A binder to this site on the heavy-metal-associated domain-containing protein from Actinomycetota faces a mixed chemical problem. Histidines and cysteines lie near prolines, acidic side chains and an arginine, largely in loops. Covering such a surface displaces water from polar groups, a cost that packing and new polar contacts must repay.

The target sequence is: MSETTLSIPGIHCEHCQSSIEGALGELEGVRSARVSVPERTVDVDYDESVVDIDAIKDTILEQGYDLPA

The starting binder is an antibody Fv: VH: QVQLQQSGAELMKPGASVKISCKSTGYDFTEYWMEWIKQRPGHGLEWIGEIFAGAGLTNYNEKFKGKATFTADTSSNTAYMQLSSLTFEDSAVYYCARYDYEDDAVGMAYWGQGTSVTVSS VL: DIVMTQSPSSLSASLGGRVTITCKASQDVRNMVGWYQHRPGKGPRLLIHYASNLAPGIPSRFSGGGSGRDYSFNISNLEPEDIATYYCLQDFNTYTFGGGTKLEIK

The two are predicted to dock like this:
Amino acid sequence: MSETTLSIPGIHCEHCQSSIEGALGELEGVRSARVSVPERTVDVDYDESVVDIDAIKDTILEQGYDLPA
Amino acid sequence: QVQLQQSGAELMKPGASVKISCKSTGYDFTEYWMEWIKQRPGHGLEWIGEIFAGAGLTNYNEKFKGKATFTADTSSNTAYMQLSSLTFEDSAVYYCARYDYEDDAVGMAYWGQGTSVTVSS
Amino acid sequence: DIVMTQSPSSLSASLGGRVTITCKASQDVRNMVGWYQHRPGKGPRLLIHYASNLAPGIPSRFSGGGSGRDYSFNISNLEPEDIATYYCLQDFNTYTFGGGTKLEIK
């Protein structure tokens, strides 16, 4: 099991939180995803044998959010 | 009452630097992003960037990287924007604004009164 | 960058009348559109957020709508204090203002 925190500058409200948490919650291997609106971050717990960080990032990008380099 | 009070007008020479302040009252300064906006006469509004004082985070519009630098002082609840290497194109009114994320207002809900910067030789 | 194309750039209308201002985004902005009023000598004021929600204290004669890439803003029963420049803003991915609409009342 791995945990990561991703910065997502486009998190501005509850609607952004729902979109990201919903999409990551549907991704196999993700145990939990928790957005902080004030900090504009998501904390993701995932099974690295099932899903990798690139798949998590791609899911966020598919929702239309940029990820900093 | 939430208030953003900006520093006064500045008359500057080309090549100088200027620092604009935005003092916050009536809320927890560390829980909100502060936005900076430029308004040139006849050119509308343009986003410069933002600072989150609670974690020392900044984001800049690529156009303003190297021009604008944001800082904040949490002991005085004051955000600052420094503009460097001033040119005539930097003559504008500059606003600070608090970005709100609560259900009853999502957006730039509170604005400072504006700071006029005039760059003249 | 997301471009917000605002139309028209200026309007002239009568007291008690109605105006419509539009913004078209270069991509879907998921209703993350706000409308702002800017009177000369004052800071801008948030009128509408999330495409259609009135900000606190804003009269219901202001309204907004749309979705996806196409958004609209309406003022009904125009009053003299409505003389201002109006801006849309997308706040889905960074922030982009529309070019503004200068409203005059004749």

Every structure and binding outcome here comes from computation, not measurement. Binder residues carry the prefix VH or VL, while unprefixed residues belong to the target. Numbering runs sequentially along each chain and follows no antibody scheme. Each trial modifies the template, the best design so far, and is compared with it.

At the start, VH Y99, VL D91 and VL Y95 gather around the target's H12. VH W33, VH F52 and VH Y101 cover the stretch from V37 to R40, and VH E50 forms a salt bridge with R40. Other VL residues reach H15 and the segment from Q63 to D66.

Trial 1 makes VH L57E + VH Y101V, for which the model expects binding to fall sharply. In the template, VH L57 grazes E39 and VH Y101 lies against V37 and P38. The variant cannot be placed reliably on the target. An acid near E39 and the loss of a broad ring are both plausible causes.

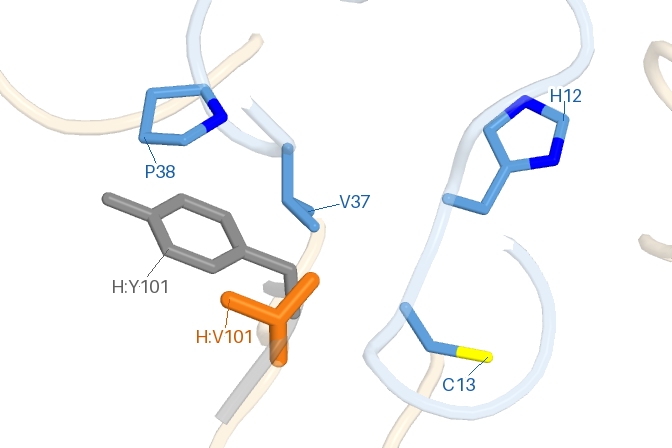
VH Y101V is shown near H12, C13, V37 and P38, with the old side chain gray, the new one orange and target residues blue. In every panel, a dashed line is a polar contact in that particular model; a bond that most other predictions lack is treated as absent in the text.

Under VH F52Y, in trial 2, predicted binding is essentially unaffected. Tyrosine rests against P38 and E39 just as phenylalanine does, suggesting that the added hydroxyl is tolerated but contributes little. The template stays unchanged.

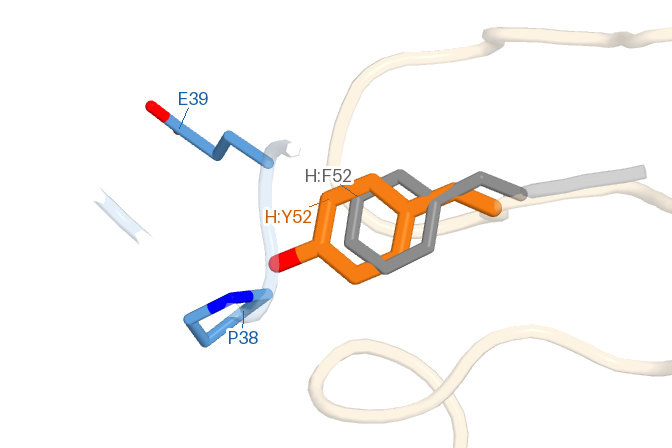
VH F52Y is shown with P38 and E39.

Should the binder carry VL D91T + VL Y95R, as in trial 3, its affinity is expected to drop steeply. Originally, the backbone of VL D91 hydrogen-bonds to H12, while VL Y95 both bonds to and packs against it. No dependable complex emerges for the variant. Removing an acid and adding a cation may be unfavorable near R40, as may losing the ring.

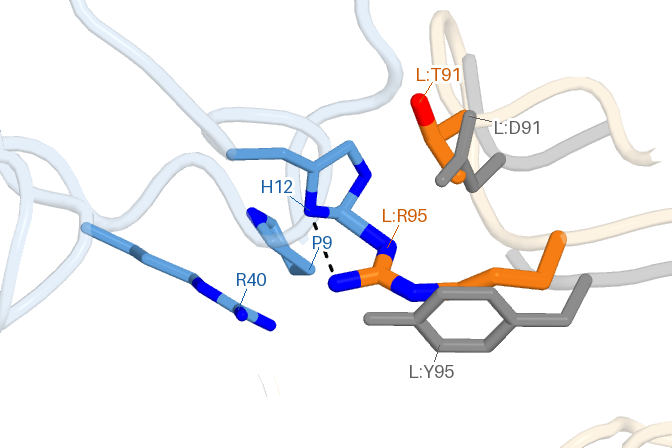
VL D91T + VL Y95R is shown with P9, H12 and R40.

The VH F52Y + VH L57Y variant of trial 4 is predicted to bind more strongly. VH Y52 keeps the contact with P38 and E39, and VH Y57, like the leucine, only brushes E39. Since VH F52Y alone is neutral, VH L57Y appears to make the difference, at least in this pairing, though the contacts do not show why. Both changes enter the template.

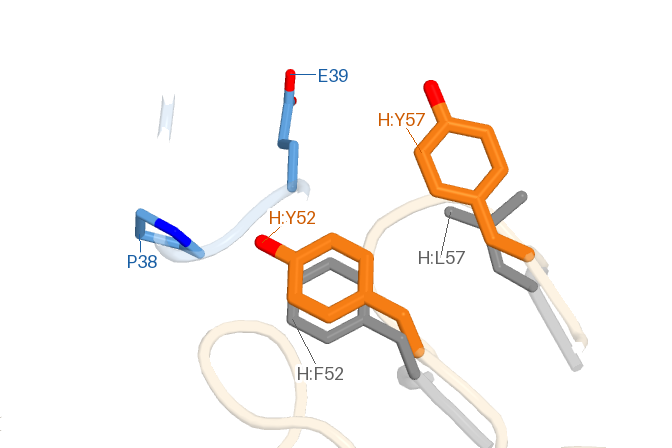
VH F52Y + VH L57Y is shown with P38 and E39.

Trial 5, VH Y99H, is modelled as a neutral change. The smaller ring still lies against H12, and VL D91 gains a hydrogen bond to that residue. Histidine seems an adequate substitute, but the template keeps tyrosine.

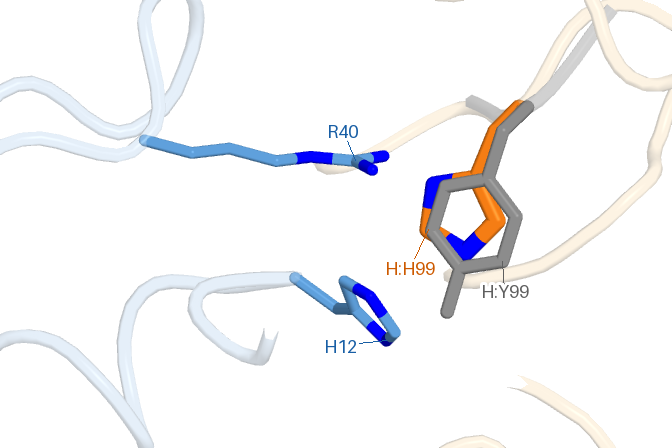
VH Y99H is shown with H12 and R40.

Following VH Y52V in trial 6, computed affinity decreases greatly. The tyrosine covers P38 and E39, whereas the valine variant has no trustworthy binding geometry. Both phenylalanine and tyrosine serve here, so a short, branched side chain probably lacks the necessary reach or flat surface.

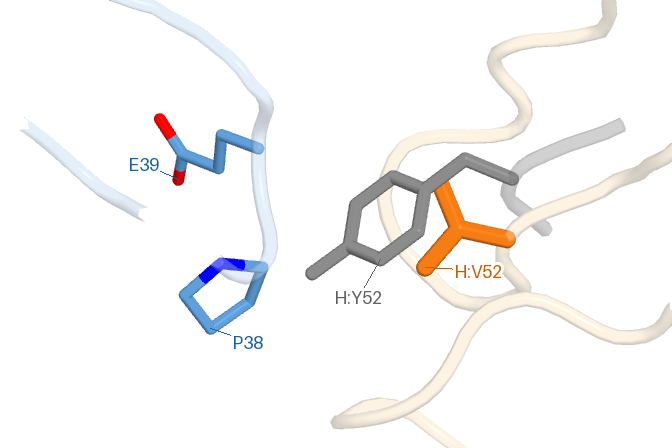
VH Y52V is shown with P38 and E39.

For VH W33F + VH Y101F, in trial 7, the model expects much weaker binding. VH W33 hydrogen-bonds to the P38 backbone and leans on R40, while VH Y101 covers V37 and P38. The variant's placement is uncertain. Phenylalanine preserves aromaticity but lacks tryptophan's size and NH donor, as well as tyrosine's hydroxyl, and any of these could matter.

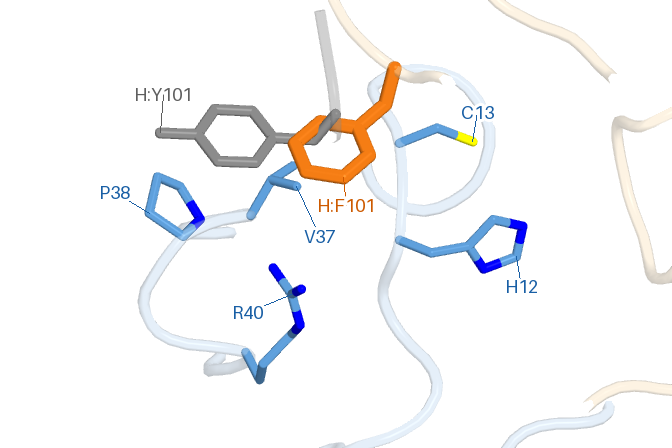
VH Y101F is shown with H12, C13, V37, P38 and R40.

Under VH E50Q + VL Y95S, in trial 8, predicted binding is far worse. The salt bridge from VH E50 to R40 gives way to a hydrogen bond from neutral glutamine. VL Y95, which in this template packs against H12 and bonds to both H12 and R40, becomes a serine with no persistent contact. VL N93 also shifts its bond to the backbone of D66. Lost charge pairing and lost packing may each contribute.

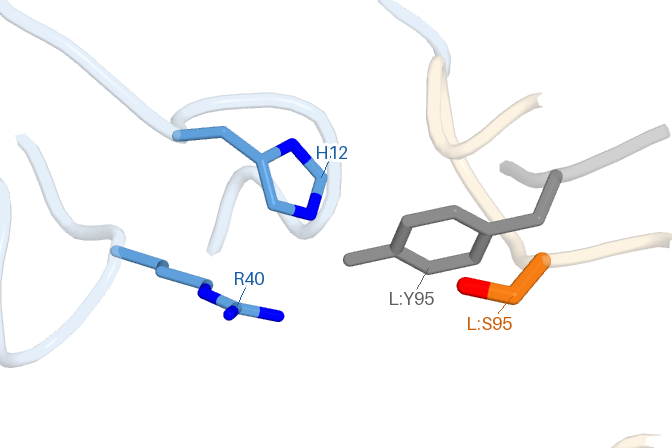
VL Y95S is shown with H12 and R40.

Should the binder carry VL Y95F, as in trial 9, its modelled affinity holds roughly steady. The hydrogen bonds to H12 and R40 disappear, but the ring remains against H12. The hydroxyl's bonds may only just repay the cost of removing it from water. The template is retained.

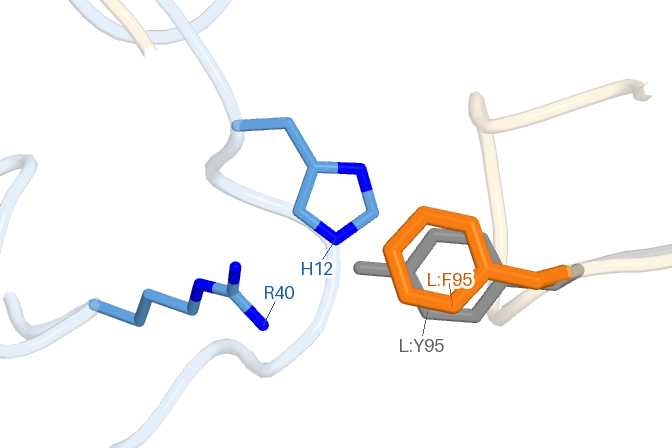
VL Y95F is shown with H12 and R40.

The VL Y50L + VL N93G variant of trial 10 is predicted to bind less strongly. VL Y50 lies against H15 and VL N93 hydrogen-bonds to D66, but neither replacement stays in touch with the target. Either loss could account for the decline.

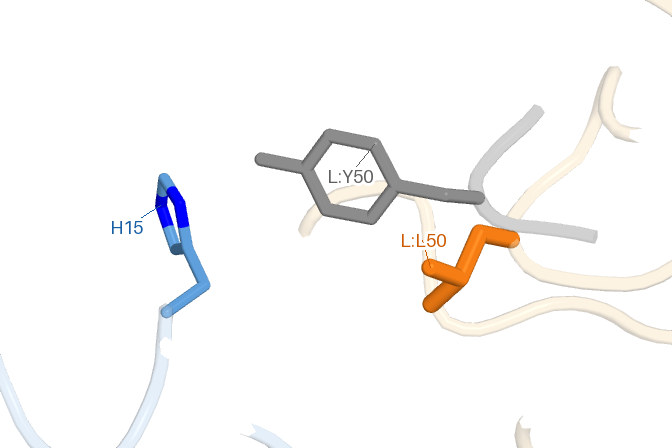
VL Y50L is shown with H15.

Trial 11, VL D91E, yields a better predicted binder. The backbone hydrogen bond to H12 persists, and the differences appear nearby: VL M32 moves its packing from C13 to C16, and VL N93 gains bonds to the backbones of G64 and D66. The longer acid may act indirectly, letting the VL loops settle differently. This change joins the template.

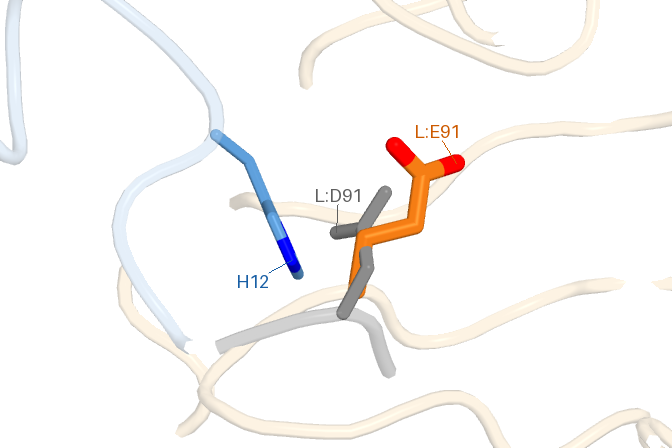
VL D91E is shown with H12.

Following VH Y99L + VH Y101T in trial 12, computed affinity decreases sharply. Leucine only skims H12 and R40 where tyrosine packed against H12, and threonine meets H12 and V37 but gives up P38. A salt bridge from VH E35 to R40 also disappears, as do the bonds from VL N93 to the target backbone. Removing both rings seems to unsettle the wider interface.

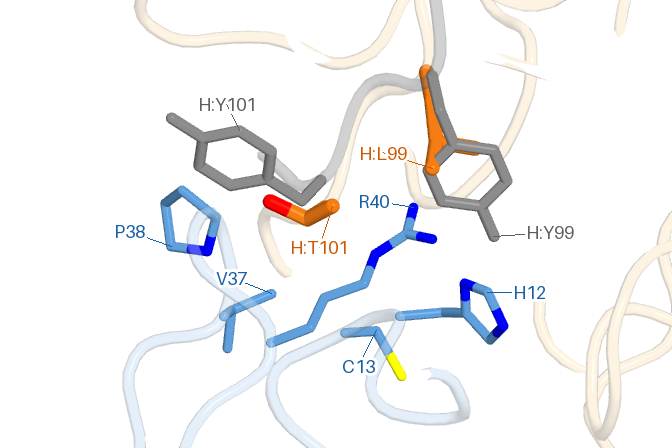
VH Y99L + VH Y101T is shown with H12, C13, V37, P38 and R40.

For VL Y50I + VL T94S, in trial 13, the model expects a large fall in binding. Isoleucine loses the tyrosine's hold on H15, and VL M32 leaves C16. The serine, like the threonine before it, scarcely reaches H12. Together with trial 10, this suggests that H15 favors an aromatic partner, although neither trial isolates that change.

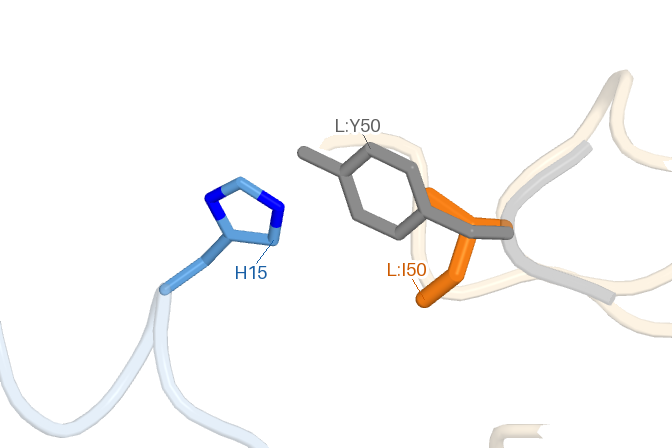
VL Y50I is shown with H15.

Under VL R30M + VL F92S, in trial 14, predicted binding is much worse. The arginine's hydrogen bond to the Q63 backbone is lost. Methionine takes over the phenylalanine's packing against G64 and Y65, while serine merely grazes G10 and G64. VL N93 also loses its bonds to the target backbone, so the substitute packing apparently cannot make up for what is removed.

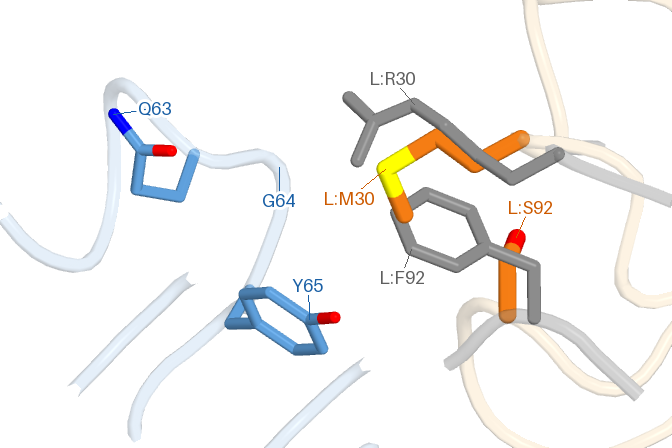
VL R30M + VL F92S is shown with Q63, G64 and Y65.

Should the binder carry VH V106Y + VL Y95L, as in trial 15, its affinity is expected to fall greatly. VH Y106 keeps the valine's contact with C13 and adds packing and a hydrogen bond to E14. VL L95, however, hardly meets H12 and lacks the tyrosine's bonds. Since trial 9 suggests those bonds are dispensable, the missing ring is a likelier cause, though the bulk of VH Y106 may also carry a cost.

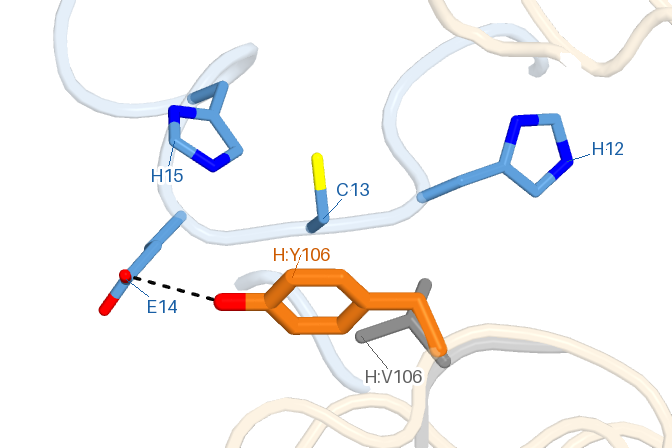
VH V106Y is shown with H12, C13, E14 and H15.

The VH Y99H + VL Y95F variant of trial 16 is predicted to bind more strongly, and it becomes the template. Both new rings pack against H12, and VH H99 now hydrogen-bonds to R40 as the bonds from VL Y95 vanish. Each change alone is neutral on the earlier template. Removing the hydroxyl may free R40 to engage the histidine, although VL E91, absent from those trials, could also play a part.

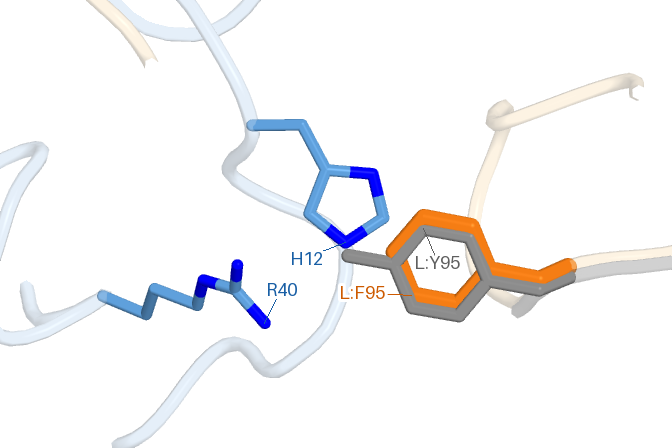
VL Y95F is shown with H12 and R40.

The best design overall carries VH F52Y + VH L57Y + VH Y99H + VL D91E + VL Y95F and is predicted to bind far better than the start, with a confidently modelled interface.

Its sequence is: VH: QVQLQQSGAELMKPGASVKISCKSTGYDFTEYWMEWIKQRPGHGLEWIGEIYAGAGYTNYNEKFKGKATFTADTSSNTAYMQLSSLTFEDSAVYYCARHDYEDDAVGMAYWGQGTSVTVSS VL: DIVMTQSPSSLSASLGGRVTITCKASQDVRNMVGWYQHRPGKGPRLLIHYASNLAPGIPSRFSGGGSGRDYSFNISNLEPEDIATYYCLQEFNTFTFGGGTKLEIK

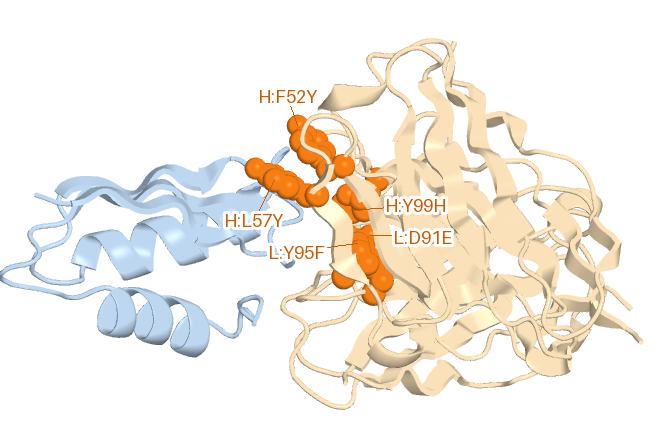
The final complex is shown with the target pale blue, the binder pale orange and side chains that differ from the start as orange spheres.

For this target, the predictions favor aromatic packing supported by well-placed polar groups. H12 is best served by rings at VH 99 and VL 95, with histidine and phenylalanine the preferred pair tried. The stretch from V37 to R40 suits tryptophan at VH 33 and tyrosines at VH 52 and VH 101, while acids at VH 35 and VH 50 complement R40. VL Y50 provides a ring for H15, and VL R30, VL F92 and VL N93 supply hydrogen bonds and packing from Q63 to D66. Tyrosine at VH 57 and glutamate at VL 91 are also favored, despite making no new direct contact.

The predictions argue against replacing interface rings with small or aliphatic side chains, and against removing negative charge or adding positive charge near R40. Most of these warnings rest on paired changes, and only at VH 52 is the cost of losing a ring seen in isolation.